# Minibinder design against an Arm DNA-binding domain-containing protein

The target is an Arm DNA-binding domain-containing protein from Pseudomonadota.

Target sequence: MSLTDTALKALKPKDASYIVSDDRGLYIEVLPSGSIVWRYRYRLDGKREKLTLGKYPALTLKNARLKRDEAAHLVALGQSPAQKKQQEKVAGAEDATVADVQTRGDTWYE

Starting binder: SNEEEALIAFLYRFMLFVHESESAGRSVAARARRRLANGASTKEILDDVLDVQDDSEIEAFLKSLQ

All structures and binding effects described here are computed, not measured.

## Helix 2 and the charged and polar contacts

The first candidate is R31E+S56Y. Binder R31, in helix 2, rests against target V90, and binder S56, in helix 4, hydrogen-bonds to target R39. Compared with the starting design, the pair is predicted to reduce affinity greatly. No reliable bound structure emerges, so the charge reversal and the bulky tyrosine are both suspects.

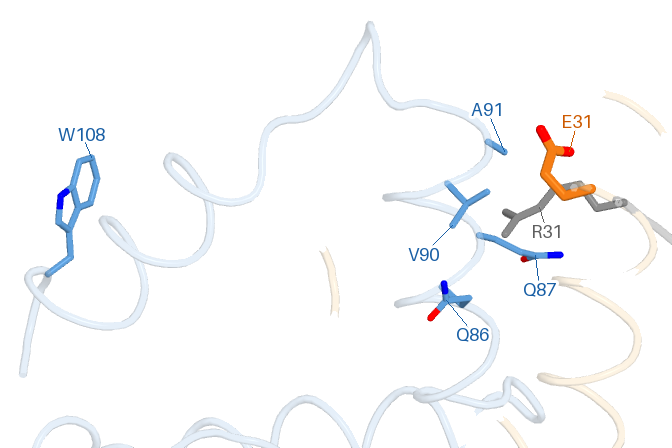
R31E near target Q86, Q87 and V90, with the old side chain gray, the new one orange and target residues blue. These views use one predicted model apiece and draw its polar contacts as dashes; the text goes by what most predictions agree on, which may be fewer bonds.

V28A+D54A shortens binder V28, which touches target Q86, and binder D54, a loop residue that lies against target T52 and forms a salt bridge with K55. Put simply, the binder is predicted to stick far less tightly. Its placement becomes uncertain, plausibly because alanine cannot supply the lost packing or charge.

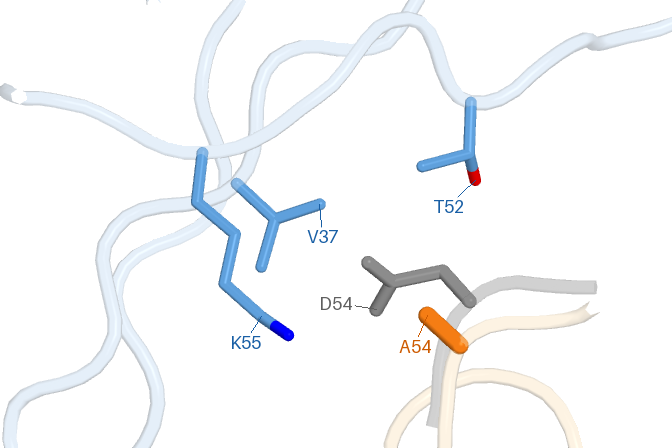
D54A overlaid on the earlier pose, near target V37, T52 and K55.

E20K+R31K changes binder E20, a loop residue salt-bridged to target R41 and K50, along with the arginine beside target V90. Predicted affinity, with the start as reference, decreases sharply, and the complex is poorly defined. A lysine facing basic residues would probably be repelled, though R31K may also contribute.

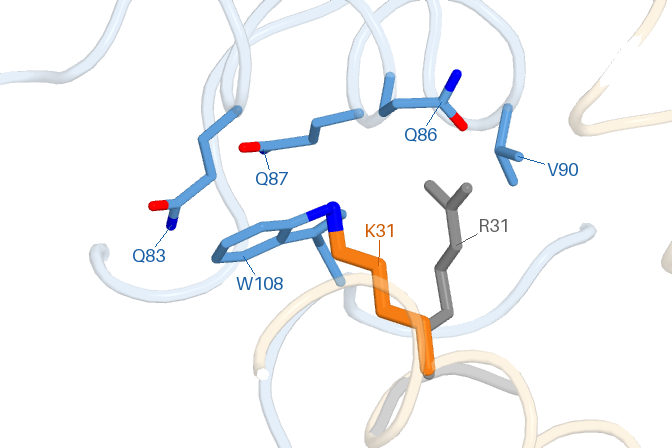
R31K overlaid on the earlier pose, near target Q86, Q87 and V90.

In D48L+E57T, binder D48 of helix 3 starts out touching target K89, with a backbone hydrogen bond, while binder E57 of helix 4 touches and hydrogen-bonds to target T52. The design ends up binding much worse in the prediction. No new contacts can be trusted, but removing acids near a basic surface may be costly.

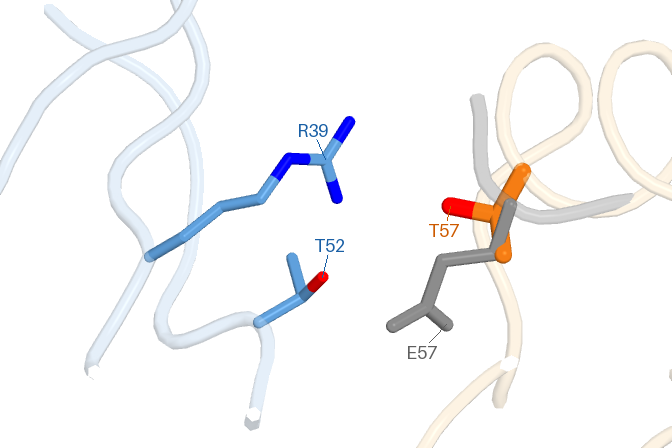
E57T overlaid on the earlier pose, near target R39 and T52.

R31W alone replaces the binder arginine that meets target V90. Compared with the start, it is predicted to reduce affinity severely, leaving no dependable binding mode. Every candidate that replaces R31 fares badly, suggesting a need for arginine's reach and hydrogen bonding, although only this one isolates the position.

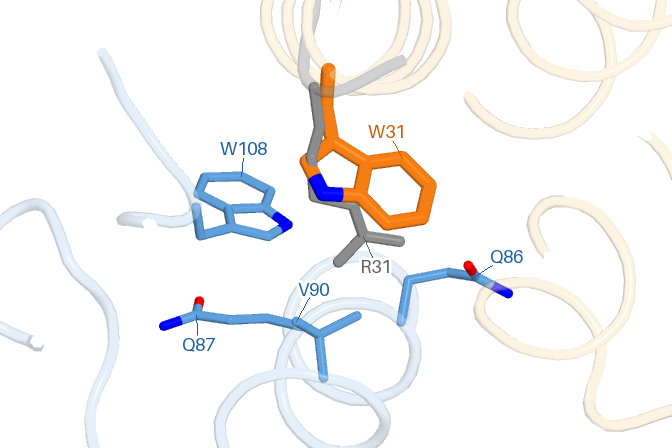
R31W overlaid on the earlier pose, near target Q86, V90 and W108.

## Around target Q83–K89 and E49

S27E+V52R lengthens binder S27, which touches target Q83, and binder V52, which sits against target K85, Q86 and K89. The binder is predicted to stick more tightly, and both mutations carry forward into the best design so far.

The pose shifts, and binder E27 spreads across target Q83, Q86 and Q87. Binder R52 makes backbone-mediated hydrogen bonds with target K85, despite the like charge of nearby K89. Binder S23 trades its bond to target E49 for contact with Q83, which binder A24 leaves. Long polar side chains seem to suit this glutamine-rich surface, but neither mutation can be credited alone.

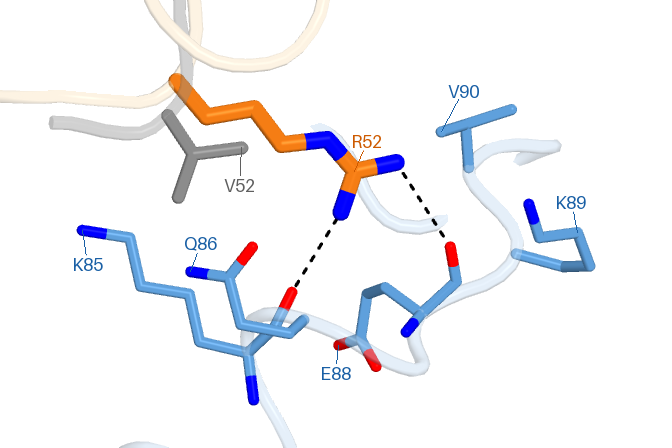
V52R near target K85, Q86, E88 and K89.

S21R replaces a binder loop serine that touches and hydrogen-bonds to target E49. Computed affinity, with the best design so far as reference, decreases steeply, and the binder finds no clear position. Arginine could in principle pair with glutamate, so the likely trouble is a lack of room.

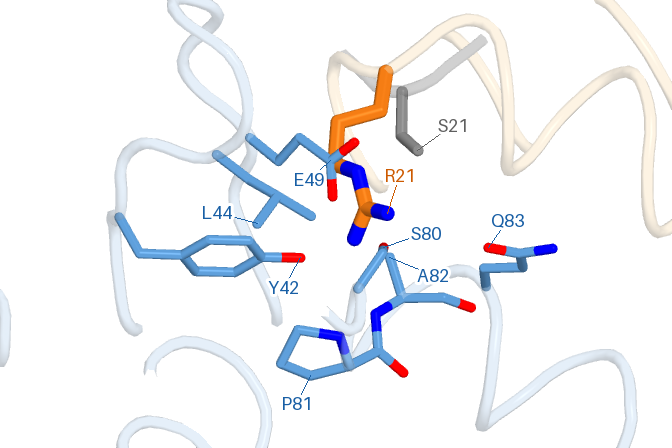
S21R overlaid on the earlier pose, near target Y42, E49 and S80.

M15Q+S21R repeats that mutation and also alters binder M15, which leans on target Q86 from helix 1. The modelled binder ends up binding far worse, again without a credible complex. Since S21R does this by itself, the result says little about M15Q.

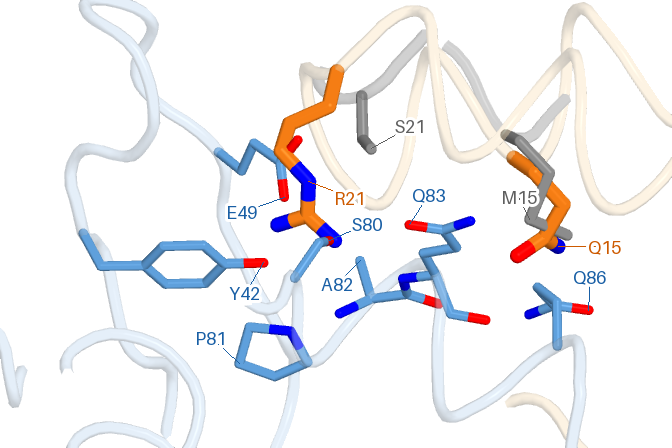
M15Q+S21R overlaid on the earlier pose, near target E49, Q83 and Q86.

## The binder's C-terminal half

Q66S changes the binder's terminal residue, which has no lasting contact with the target. Compared with the best design so far, it is predicted to enhance affinity, and it is kept. S66 makes no lasting contact either. Binder E20 regains the salt bridge to target R41 seen at the start, but the contacts do not explain how this follows.

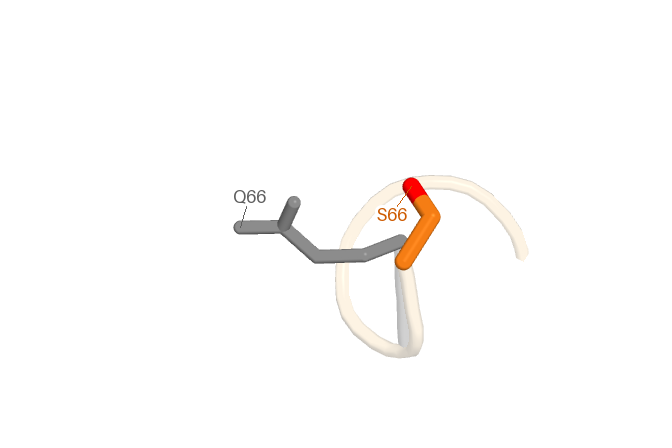
Q66S with the old binder overlaid on the new pose and no target residue close enough to draw.

R52M+E57A replaces binder R52, which now hydrogen-bonds to the backbone of target K85 and Q87, and binder E57, the partner of target T52. Put simply, the binder is expected to stick much less tightly. Its bound arrangement is unresolved; the likely cause is that neither new side chain can keep those hydrogen bonds.

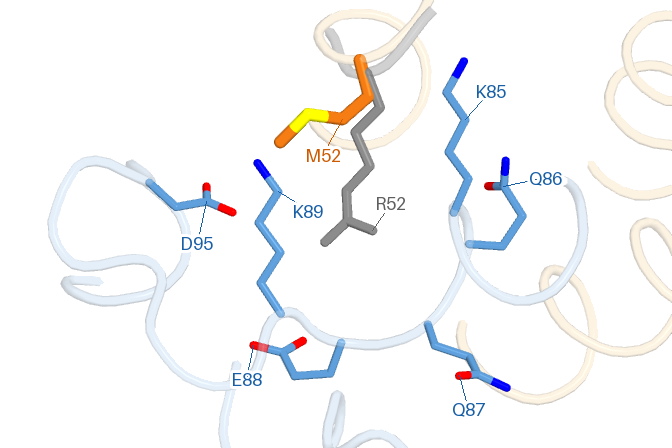
R52M overlaid on the earlier pose, near target K85, Q87 and K89.

## The E20 region and the far end of helix 2

V18F+R35N alters binder V18, which only grazes target K50, and binder R35, which has no regular partner on the target. Predicted affinity decreases greatly, with no trustworthy pose. The old contacts do not explain this, though phenylalanine might crowd the neighbouring binder residues H19 and E20.

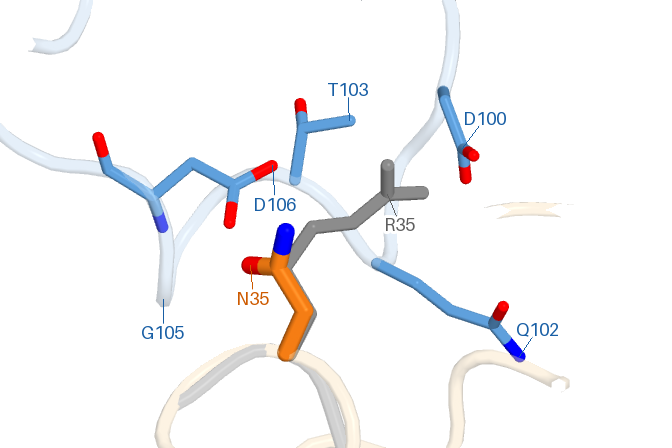
R35N overlaid on the earlier pose, near target D100, T103 and D106.

E20R+E57D reverses the binder charge facing target R41 and K50 and shortens the acid that reaches target T52. The design ends up with far worse predicted binding and no settled placement. Repulsion at binder position 20 would fit the E20K candidate too, but aspartate may also fall short of its partner.

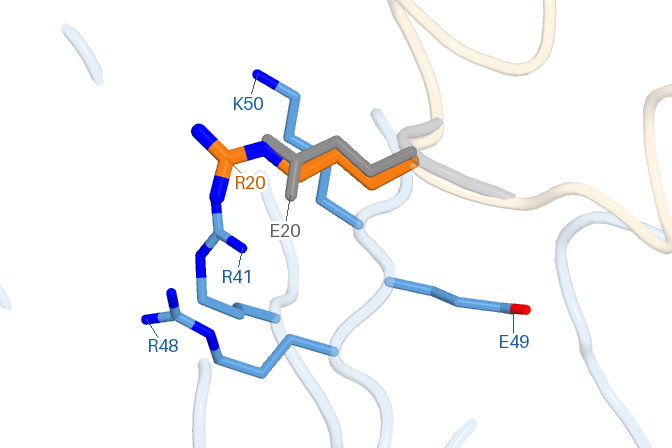
E20R overlaid on the earlier pose, near target R41, R48 and K50.

R34Y replaces a helix 2 arginine that has no persistent target contact at this stage. Compared with the best design so far, it is predicted to reduce affinity. The tyrosine settles against target V98, the pose moves, and binder R31 loses a hydrogen bond to the backbone of target Q86. The new hydrophobic contact apparently fails to pay for that rearrangement.

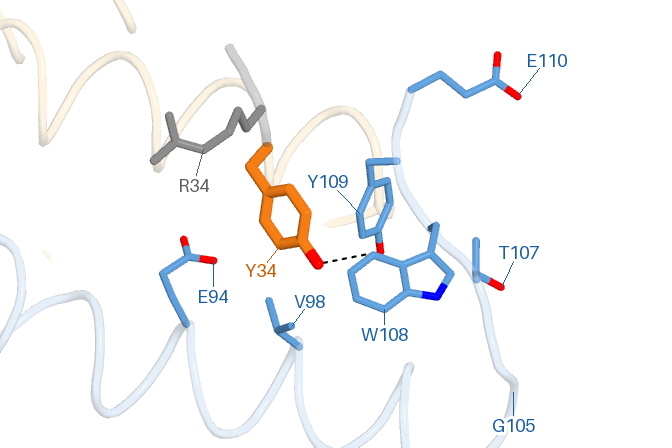
R34Y near target E94, V98 and W108.

E20Y changes only the binder glutamate paired with target R41 and K50. The binder is predicted to stick far less tightly, and no convincing complex forms. Tyrosine is neutral, so loss of the negative charge is the simplest explanation covering all the substitutions at this position.

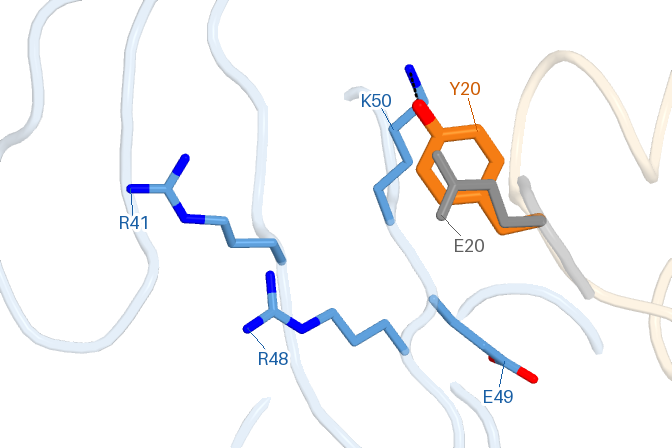
E20Y near target R41, R48 and K50.

## Helices 2 and 3 and the contacts along target K50–K55

R35M+Q53T changes binder R35, which lacks a stable target contact, and binder Q53, a loop residue that brushes target K85 and Q86. Computed affinity increases relative to the best design so far, and both mutations carry forward. Neither new residue engages the target consistently, but binder S23 gains a hydrogen bond to target S80. The benefit is probably indirect and cannot be assigned to either mutation.

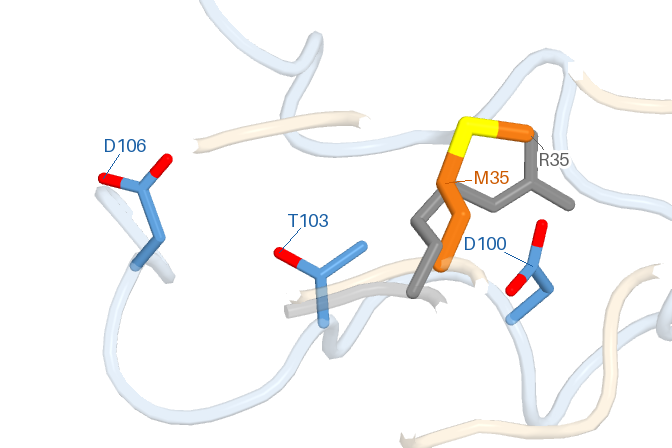
R35M near target D100, T103 and D106.

E44A+D54E removes a binder acid close to the like charge of target D95 and lengthens the one that meets target T52 and K55. The design ends up binding far worse in the prediction.

A44 has no stable contact, and in a shifted pose binder E54 still touches target T52 but pairs with K85 instead of K55. Binder H19 loses contact with target L51, binder S23 its bond to target S80, and binder R52 its backbone bond to target K85. The longer acid may pull the interface out of register, although it is not tested alone.

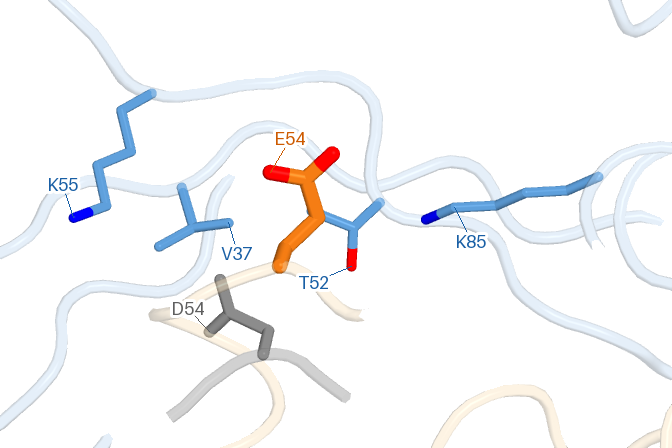
D54E near target T52, K55 and K85.

E44Q neutralizes the same binder acid beside target D95 while keeping its size. Compared with the best design so far, it is predicted to reduce affinity. Q44 finds no regular partner. Binder R31 gains a hydrogen bond to target Q86 and binder S56 touches target V37, but binder D54 loses its salt bridge to target K55. Both candidates that replace E44 lose this bridge, so that loss may outweigh any relief from repulsion.

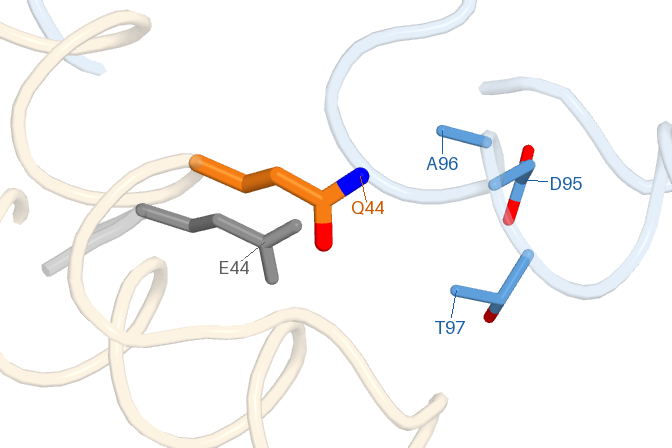
E44Q near target D95, A96 and T97.

H19E+E20K changes two adjacent binder residues. Binder H19, at the end of helix 1, hydrogen-bonds to the backbone of target K50 and rests on target L51 and A82, while binder E20 forms salt bridges with target R41 and K50. Put simply, the binder is predicted to stick far less tightly than the best design so far, and its position on the target is uncertain. As before, lysine at position 20 probably turns attraction into repulsion. Glutamate may also pack less well than the histidine ring, but the two effects cannot be separated here.

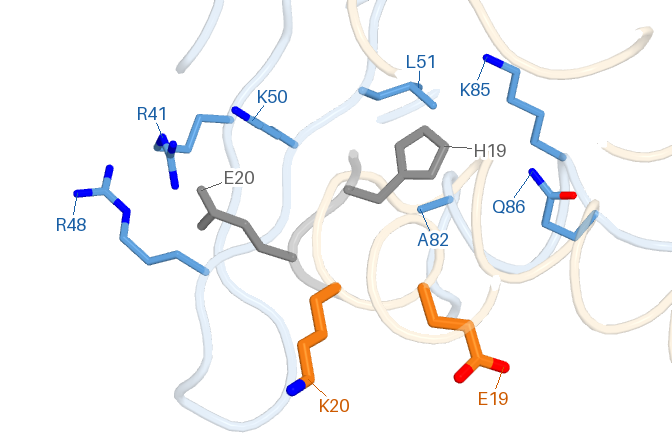
H19E+E20K overlaid on the earlier pose, near target R41, K50, L51 and A82.

## The interface as a whole

The best design overall is S27E+R35M+V52R+Q53T+Q66S. It is predicted to bind far better than the start, with a confidently modelled interface.

Final binder: SNEEEALIAFLYRFMLFVHESESAGREVAARARRMLANGASTKEILDDVLDRTDDSEIEAFLKSLS

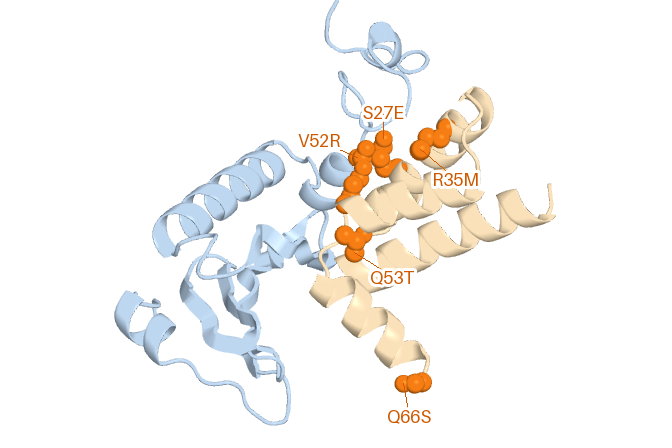
The final complex, with the target pale blue, the binder pale orange and side chains that differ from the start as orange spheres.

The predictions favor acidic and polar side chains against the target's basic strands. Binder E20 pairs with target R41 and K50, and binder D54 with target K55. Binder H19 bonds to the backbone of target K50 and rests on L51 and A82. Small serines at binder positions 21 and 56 hydrogen-bond to target E49 and R39 respectively, and binder E57 to target T52. Of these binder residues, only E20 and S21 are tested singly.

Along target Q83–E88, the predictions favor long polar side chains. Binder E27 lies across the glutamines, R31 and R52 hydrogen-bond to the target backbone, and R34 forms a salt bridge with target E88 in the final model. Positions with little direct contact are also worth varying, as Q66S and R35M+Q53T suggest.

The predictions argue against removing the binder's acid at position 20, putting arginine at 21, or placing aromatic rings at 31 or 34. They also favor leaving binder E44 in place despite its apparent charge mismatch, and avoiding mutations that separate binder D54 from target K55.